Q: How does a binder grip a largely helical surface where acidic side chains sit among hydrophobic ones? It has to cover the greasy parts without leaving the carboxylates stripped of water and unpaired. The target is an RNA polymerase sigma-70 region 2 domain-containing protein from Segetibacter aerophilus, possibly just one domain of it.

The target sequence is: MTKSKIMRSSVEEDLLKVLLNNPSDGITELYDVYASVIYGSILKTVNDTDKASDILLEVFKEFIARVKAAQIGEETIFFCLYKIAQRIK

The starting binder, a 118-residue nanobody, is: EVQLVESGGGLVQPGGSLRLSCTASGMTSNRNVMGWYRQAPGNQRELAATIFRGGSTRYADSVKGRFTISRDKNTVYLQMNSLKPEDTAVYYCHLFAVGSGGEVLDYWGQGTQVTVSS

Modelled complex:
């Protein structure tokens, strides 16, 4: 992190609302934006495509649970997903 | 680095139609969200429509059923039908993406004027 706070985009705020109000659509949109970049990060660490795919699924499951529990704070969605991925490996 | 080129604004009578387009160049990721926001004089910029890379769409209640957003790769279109004076605004193309290092990328076009008047 630099000297300034990283703020979520209005797109991310809307996505969090959709995840709560219409989970099927919210999950689709979440994967659309974030799956490839998070998968790439995981793959660099584990260097195994099947394992990276399993971890990716668990990352999104955990993230969605945190959103429903109001436990994600002010961080960007990427940063939340990244931190979860680092803990699962 | 990313440039958004908008076109299609103009003056139209109530009940008329316009089609806006916006092309993004300089983007290396295909995982972006594109859309249109609008700002009428004295108002805050508000969402009109968004479209995800996978085709999921969202509309403001005020335009639902009259506006249709679509995309072809990095070009987004807004078909605006049954236009009303209340639709008069500057329309801004918007692109949201997450960079390879996780950075939030928000890009805005220069805006195109839409005026609905008798």
């Amino acid at each position: 992190m630099t000297k300034s706070k990283i703020m979520r985009s209005s797109v991310e705020e809307d996505l969090l609302k959709v995840l709560l109000n219409n989970p099927s659509d919210g999950i689709t949109e979440l994967y659309d934006v974030y799956a490839s970049v998070i998968y790439g990060s995981i793959l660099k660490t584990v260097n195994d495509t099947d394992k990276a795919s399993d971890i990716l699924l668990e990352v999104f499951k955990e993230f969605i649970a945190r959103v429903k529990a109001a436990q994600i704070g002010e961080e960007t969605i990427f940063f939340c997903l990244y931190k979860i991925a680092q803990r699962i490996k | 680095e990313v440039q958004l080129v908008e076109s299609g604004g103009g003056l139209v009578q109530p009940g008329g139609s316009l089609r806006l387009s916006c092309t993004a160049s300089g983007m290396t990721s295909n995982r972006n969200v594109m859309g249109w926001y609008r700002q009428a004089p004295g108002n805050q910029r508000e969402l009109a429509a968004t479209i995800f890379r996978g085709g999921s769409t969202r509309y403001a209640d005020s335009v639902k059923g009259r506006f249709t957003i679509s995309r072809d790769k990095n070009t987004v279109y807004l078909q605006m039908n049954s236009l009303k004076p209340e639709d008069t605004a500057v329309y801004y193309c918007h692109l949201f993406a997450v960079g390879s290092g996780g950075e939030v990328l928000d890009y805005w076009g220069q805006g195109t004027q839409v005026t609905v008047s008798s």

A: Every structure here is computed, and each effect on binding reflects a calculated assessment of the interface, not a measurement. Numbering runs sequentially along each chain, with no antibody scheme.

In the starting model, the binder's CDR1 and CDR2 loops meet target V11, V18, E29, D32 and V33. CDR3 reaches target S9, V11, E12, Y34, T76 and F78, and framework Y37 hydrogen-bonds to target S10.

Q: The starting design is the current lead. What does G102A do in CDR3, where the glycine just grazes target F78?

A: It scores far below the lead, and the model cannot place the binder reliably. So slight a contact does not explain that. The loop may need a backbone shape that glycine adopts most easily.

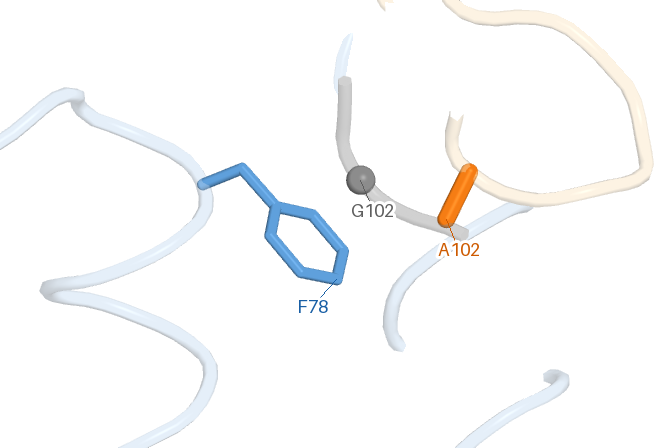
G102A near target F78, laid onto the lead's pose, with the old side chain gray, the new one orange and target residues blue. Each close-up shows one of several predicted models, with close polar atoms joined by dashes; only those that persist from model to model count as bonds in the text.

Q: In CDR2, F52 rests against target E29 and V33. What about F52K?

A: This variant ranks far lower, with no dependable binding arrangement. Lysine could in principle pair with the glutamate, but it probably cannot replace the broad nonpolar face of the ring.

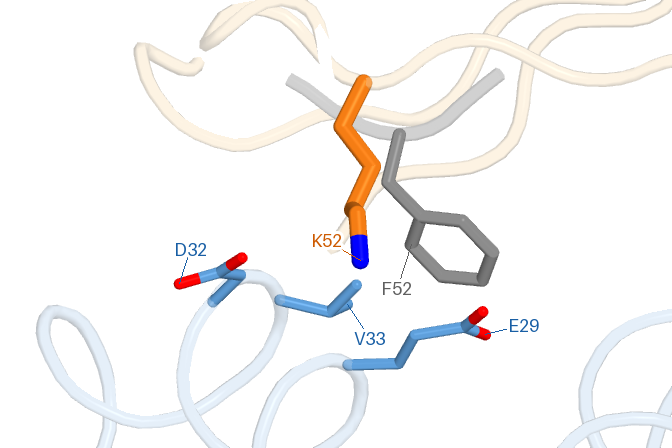
F52K with target E29, D32 and V33.

Q: Consider R31N/F52Y/R58I. R31 in CDR1 forms a salt bridge with target D32, F52 lies against target E29 and V33, and R58 in CDR2 touches target V18 and pairs with E29.

A: The combination is far less likely to bind, by the model, and its placement is uncertain. Two charge pairs are removed while the ring gains a hydroxyl, so this result cannot single out a cause.

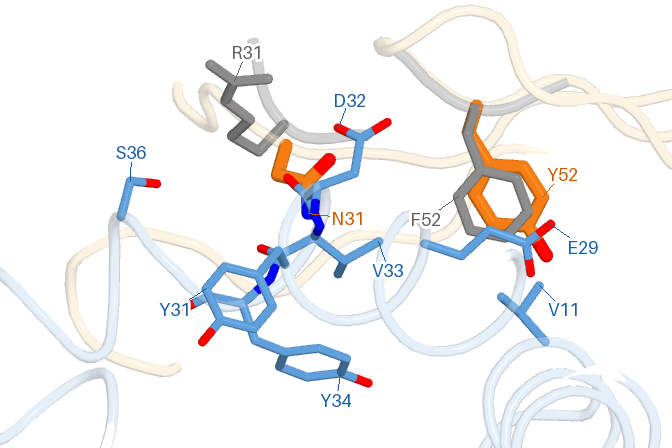
F52Y and R31N, laid onto the lead's pose, near target residues including E29, D32 and V33.

Q: And F52Y alone, at that same contact with target E29 and V33?

A: It too ranks far worse and yields no trustworthy pose. The hydroxyl is therefore enough to do the damage, perhaps because it lacks room or a hydrogen-bond partner.

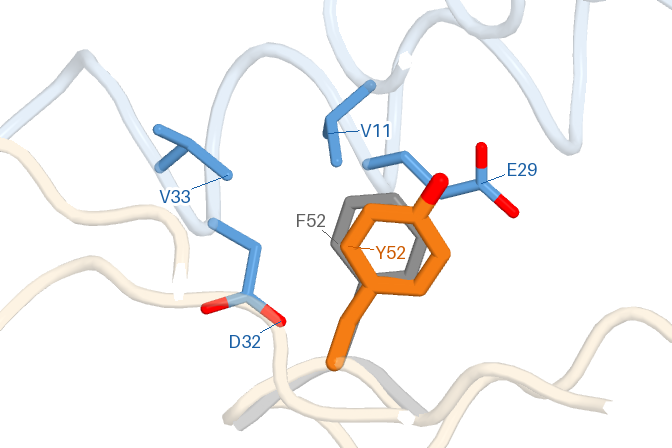
F52Y, laid onto the lead's pose, with target V11, E29, D32 and V33.

Q: What if F52V puts a small, branched side chain where the ring meets target E29 and V33?

A: The variant scores below the lead, though less drastically than lysine or tyrosine, and its docking is also uncertain. Valine keeps the nonpolar character but presumably fills too little space.

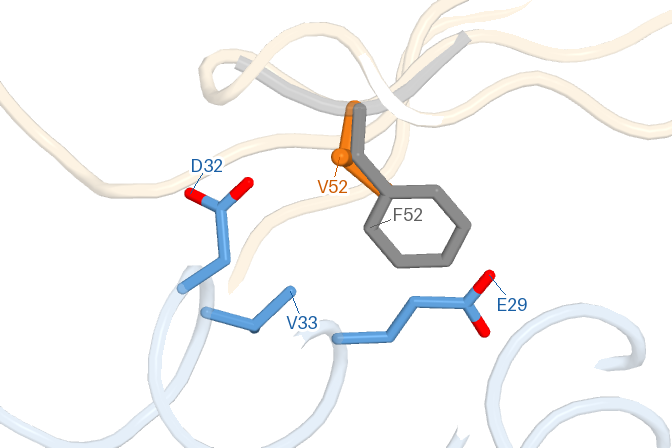
F52V, laid onto the lead's pose, with target E29, D32 and V33.

Q: G54 in CDR2 hydrogen-bonds to target D32 through its backbone. How does G54R fare?

A: It ranks higher and becomes the current lead. R54 lies along target T28, E29 and D32, forming a salt bridge with D32 and a backbone hydrogen bond to E29. A long, positive side chain plausibly suits this acidic patch.

The surrounding contacts shift too. Binder R53 gains a salt bridge to target D32, R31 hydrogen-bonds to that residue's backbone, and F52 trades target V33 for L15. Binder R58 loses its pairing with target E29, and D106 its hydrogen bond to target S9.

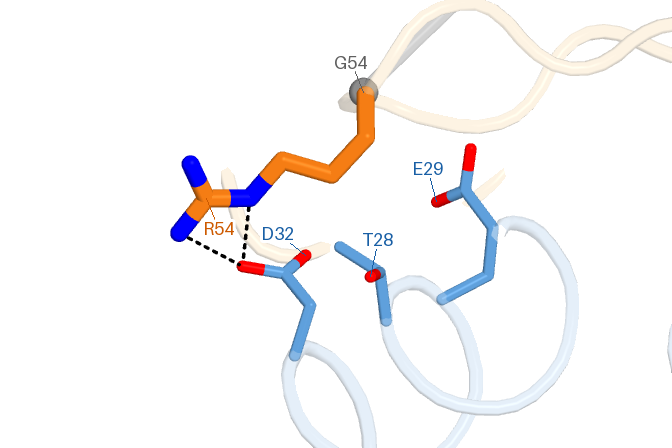
G54R with target T28, E29 and D32, the old binder laid onto the new pose.

Q: Binder R58 now touches target D14, K17 and V18, pairing with D14 but sitting near the positive K17. What happens with R58S?

A: Binding is more likely, by the model, so the lead now carries G54R/R58S. Serine touches target D14 and hydrogen-bonds to it. In the framework, L47 gains contact with target S10 while Y37 loses its bond there. Relief from crowding and from repulsion by K17 may outweigh the lost salt bridge.

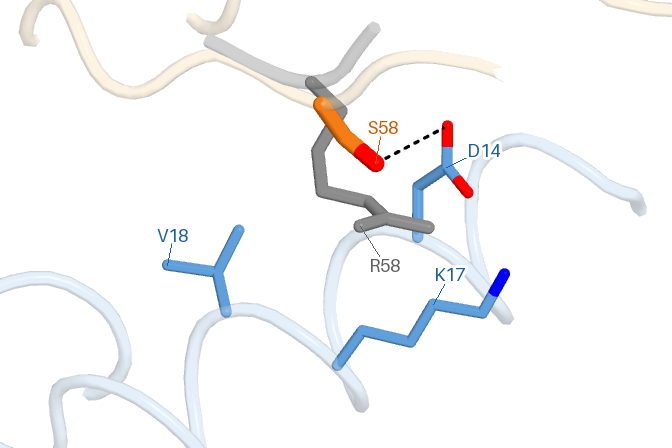
R58S with target D14, K17 and V18.

Q: Take F52R/R53L/S56N, all in CDR2. F52 contacts target D14, L15 and E29, and R53 pairs with target D32. S56 touches target V18 and E29, hydrogen-bonding to E29 through both backbone and side chain.

A: This variant ranks far lower, and no convincing complex emerges. It alters a nonpolar contact, a salt bridge and a hydrogen-bonding residue at once. Losing the ring is a reasonable suspect given the other mutations at 52, but it is not isolated here.

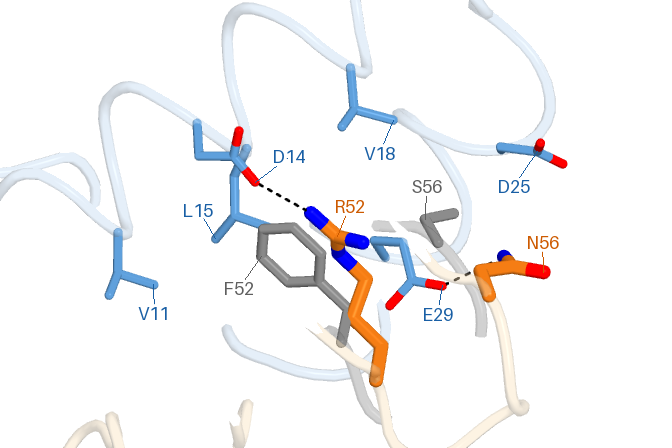
F52R and S56N near target residues including D14, L15, V18 and E29.

Q: Binder G102 lightly brushes target V37 and F78 in this lead. What does G102M give?

A: It scores far below the lead, with no settled pose. Methionine might seem suited to those hydrophobic neighbors, but together with the alanine result this suggests that the loop needs glycine's flexibility or tiny size.

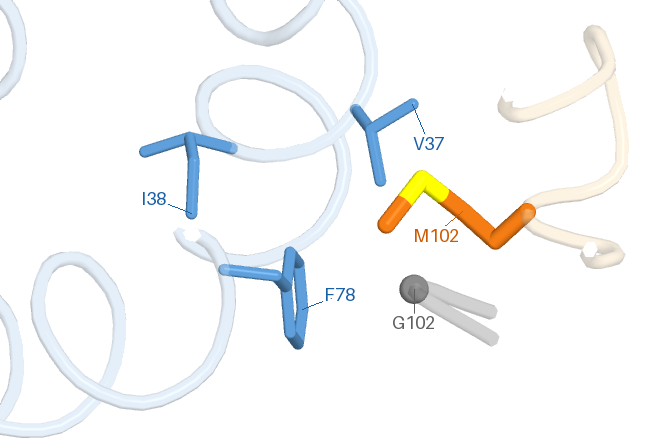
G102M, laid onto the lead's pose, with target V37, I38 and F78.

Q: T50 in CDR2 hydrogen-bonds to target D14. How does T50K compare?

A: The model makes it far less likely to bind and cannot position it with confidence. Opposite charges help only if the geometry allows, and lysine is probably too long for a spot where threonine already reaches the aspartate.

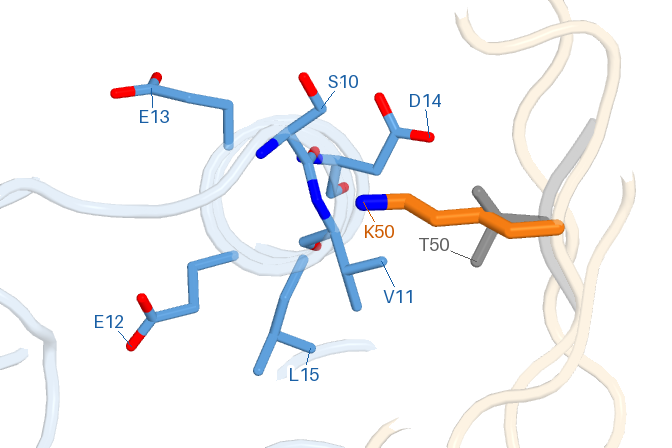
T50K, laid onto the lead's pose, beside target residues S10 through L15, including D14.

Q: G55 in CDR2 makes a backbone hydrogen bond to target E29. What about G55R?

A: It ranks far worse, leaving the binding geometry unresolved. Despite the nearby acid, a side chain here may distort the turn that presents the backbone to E29.

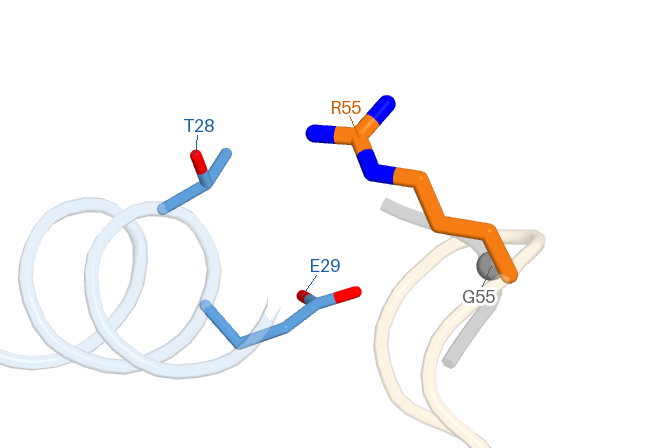
G55R, laid onto the lead's pose, with target T28 and E29.

Q: In CDR3, F96 sits against target V11 and E12. What is the effect of F96L?

A: Leucine scores far below phenylalanine, and the prediction offers no reliable complex. Hydrophobicity alone appears insufficient, and the size and flat shape of the ring may both matter.

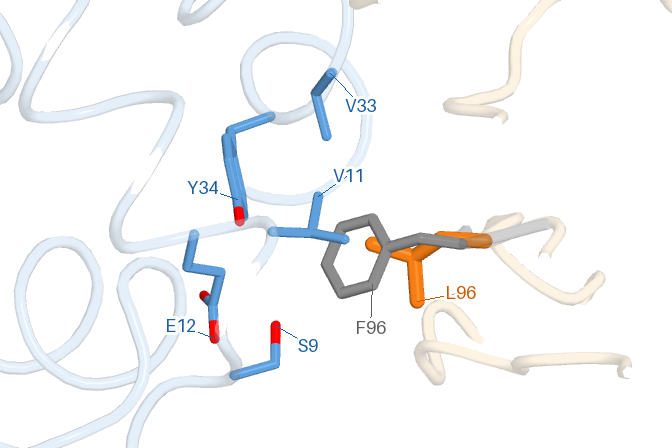
F96L, laid onto the lead's pose, with target S9, V11, E12, V33 and Y34.

Q: Returning to binder G55 and its backbone bond to target E29, what does G55P do?

A: The variant ranks far lower. The binder adopts a different pose, in which P55 has no consistent contact with the target. Proline lacks an amide hydrogen and restricts the backbone, so, like arginine, it may disrupt a turn that relies on glycine.

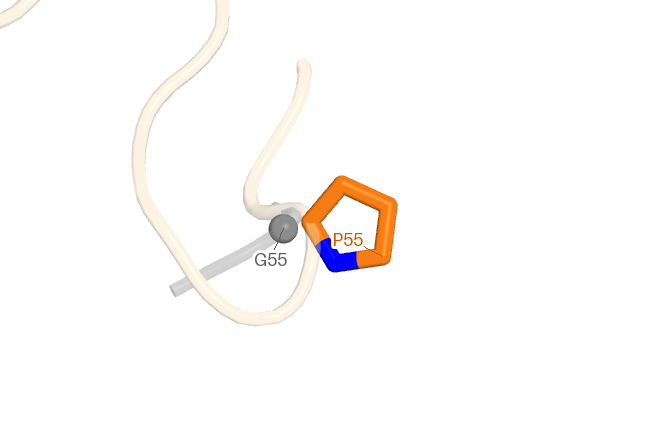
G55P, with the old binder laid onto the new pose and no target residue close enough to draw.

Q: S29 in CDR1 makes no persistent contact with the target. What comes of S29F?

A: It ranks better and joins G54R/R58S in the current lead. F29 makes no persistent contact either, so the interface does not explain the gain. An effect on the loop's own shape is possible, but that is conjecture.

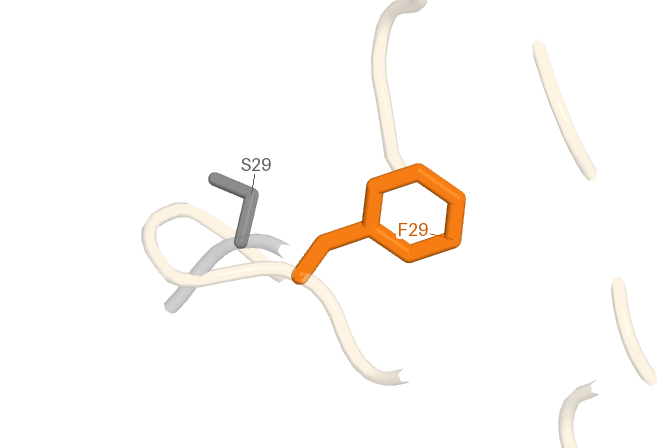
S29F, with no target residue close enough to draw.

Q: Binder S58 touches target D14 and hydrogen-bonds to it. How does S58Y fare?

A: It is less likely to bind, by the model. Tyrosine keeps no stable contact with the target, and binder L47 loses its contacts with target S10 and V11. Bulk at 58 may hold the neighboring framework away from the target.

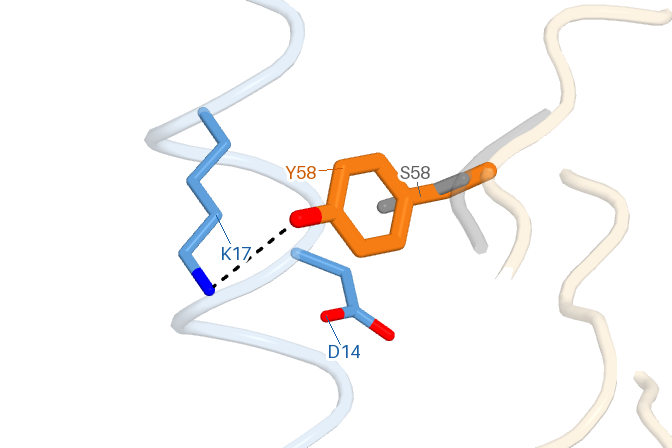
S58Y with target D14 and K17.

Q: Binder R54 currently lies along target T28, E29 and D32, with a backbone bond to E29. What about R54Y?

A: That scores far below the lead, and its pose is unreliable. The gain from arginine thus seems to involve more than size. A flexible, positive side chain probably fits this acidic surface better than a rigid, neutral ring.

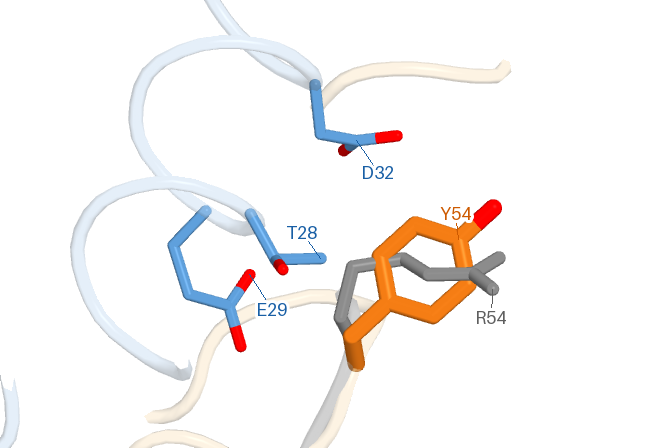
R54Y, laid onto the lead's pose, with target T28, E29 and D32.

Q: Consider S58A/S100A/V104N. S58 hydrogen-bonds to target D14, while in CDR3, S100 skims target V37 and V104 rests on target T76.

A: Together they rank higher, and all three enter the current lead. A58 still touches target D14 without the hydrogen bond, A100 remains at the fringe of target V37, and N104 hydrogen-bonds to target E12. That new bond could contribute, but no mutation is isolated. The serine hydroxyl at 58 does appear dispensable in this combination.

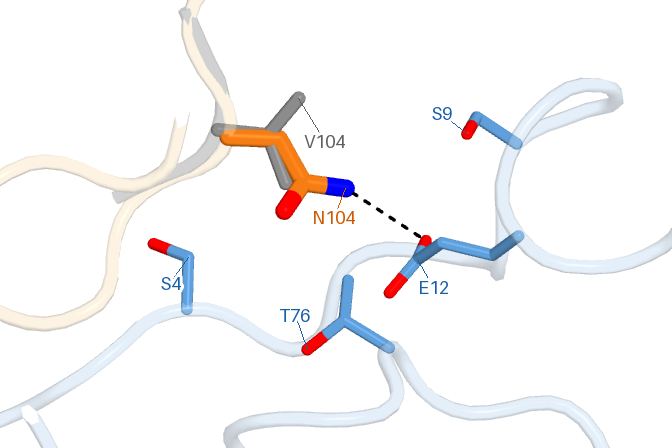
V104N with target S4, S9, E12 and T76.

Q: What about F29S/A58R/F96W? Binder F29 has no regular target contact, A58 touches target D14, and F96 lies against target V11 and E12.

A: The variant ranks worse, so the lead stays. S29 remains out of contact. R58 touches target D14, K17 and V18, restoring both the salt bridge to D14 and the like-charge encounter with K17. W96 keeps target V11 and E12, adds V33 and hydrogen-bonds to S9. Binder Y37 regains its bond to target S10, but L47 loses target S10 and V11, and T50 loses its packing against target D14.

Two of these mutations restore residues whose replacement helped earlier, which could account for the decline. Tryptophan's own effect remains unknown.

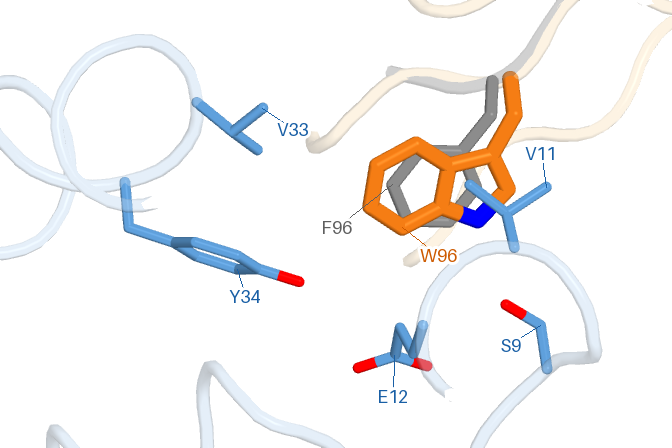
F96W with target S9, V11, E12, V33 and Y34.

Q: Which design is best overall?

A: The one carrying S29F/G54R/R58A/S100A/V104N. It ranks far better than the start and has a confidently predicted interface, though whether it really binds is unknown.

Its sequence is: EVQLVESGGGLVQPGGSLRLSCTASGMTFNRNVMGWYRQAPGNQRELAATIFRRGSTAYADSVKGRFTISRDKNTVYLQMNSLKPEDTAVYYCHLFAVGAGGENLDYWGQGTQVTVSS

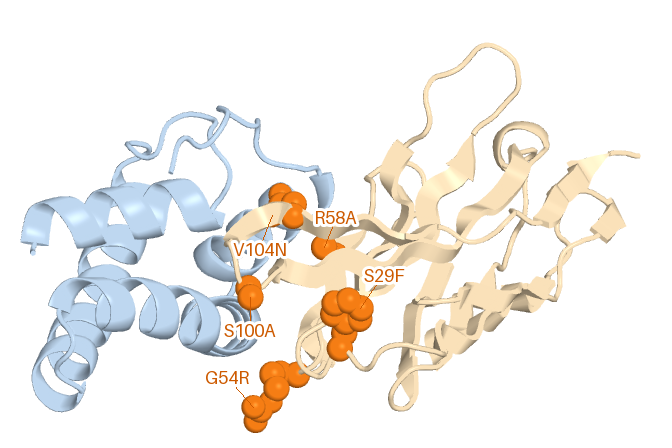
The final complex, with the target pale blue, the binder pale orange and side chains that differ from the start as orange spheres.

Q: What does this target want from a binder?

A: The predictions favor two phenylalanine anchors: binder F52 against target D14, L15, V18 and E29, and binder F96 against target V11 and E12. Binder V33 and L47 add nonpolar contact at target V11, while V98 covers target Y34 and V37.

Around the target's E29 and D32, the models favor arginine at binder 54, alongside R53 pairing with D32, R31 touching it, and G55 and S56 hydrogen-bonding to E29. Target D14 is best served by short side chains, threonine at binder 50 and alanine or serine at 58. Binder N104 offers target E12 a hydrogen bond, though its separate value is untested, and F29 helps without an evident contact.

The predictions argue against replacing the glycines at binder 55 and 102, shrinking either anchor, adding polarity at 52, or putting tyrosine at 54. They also disfavor bulk at 58, especially a positive side chain beside target K17. A nearby acid is not reason enough to add a positive charge: that succeeds at binder 54 but ranks far worse at 50, 52 and 55.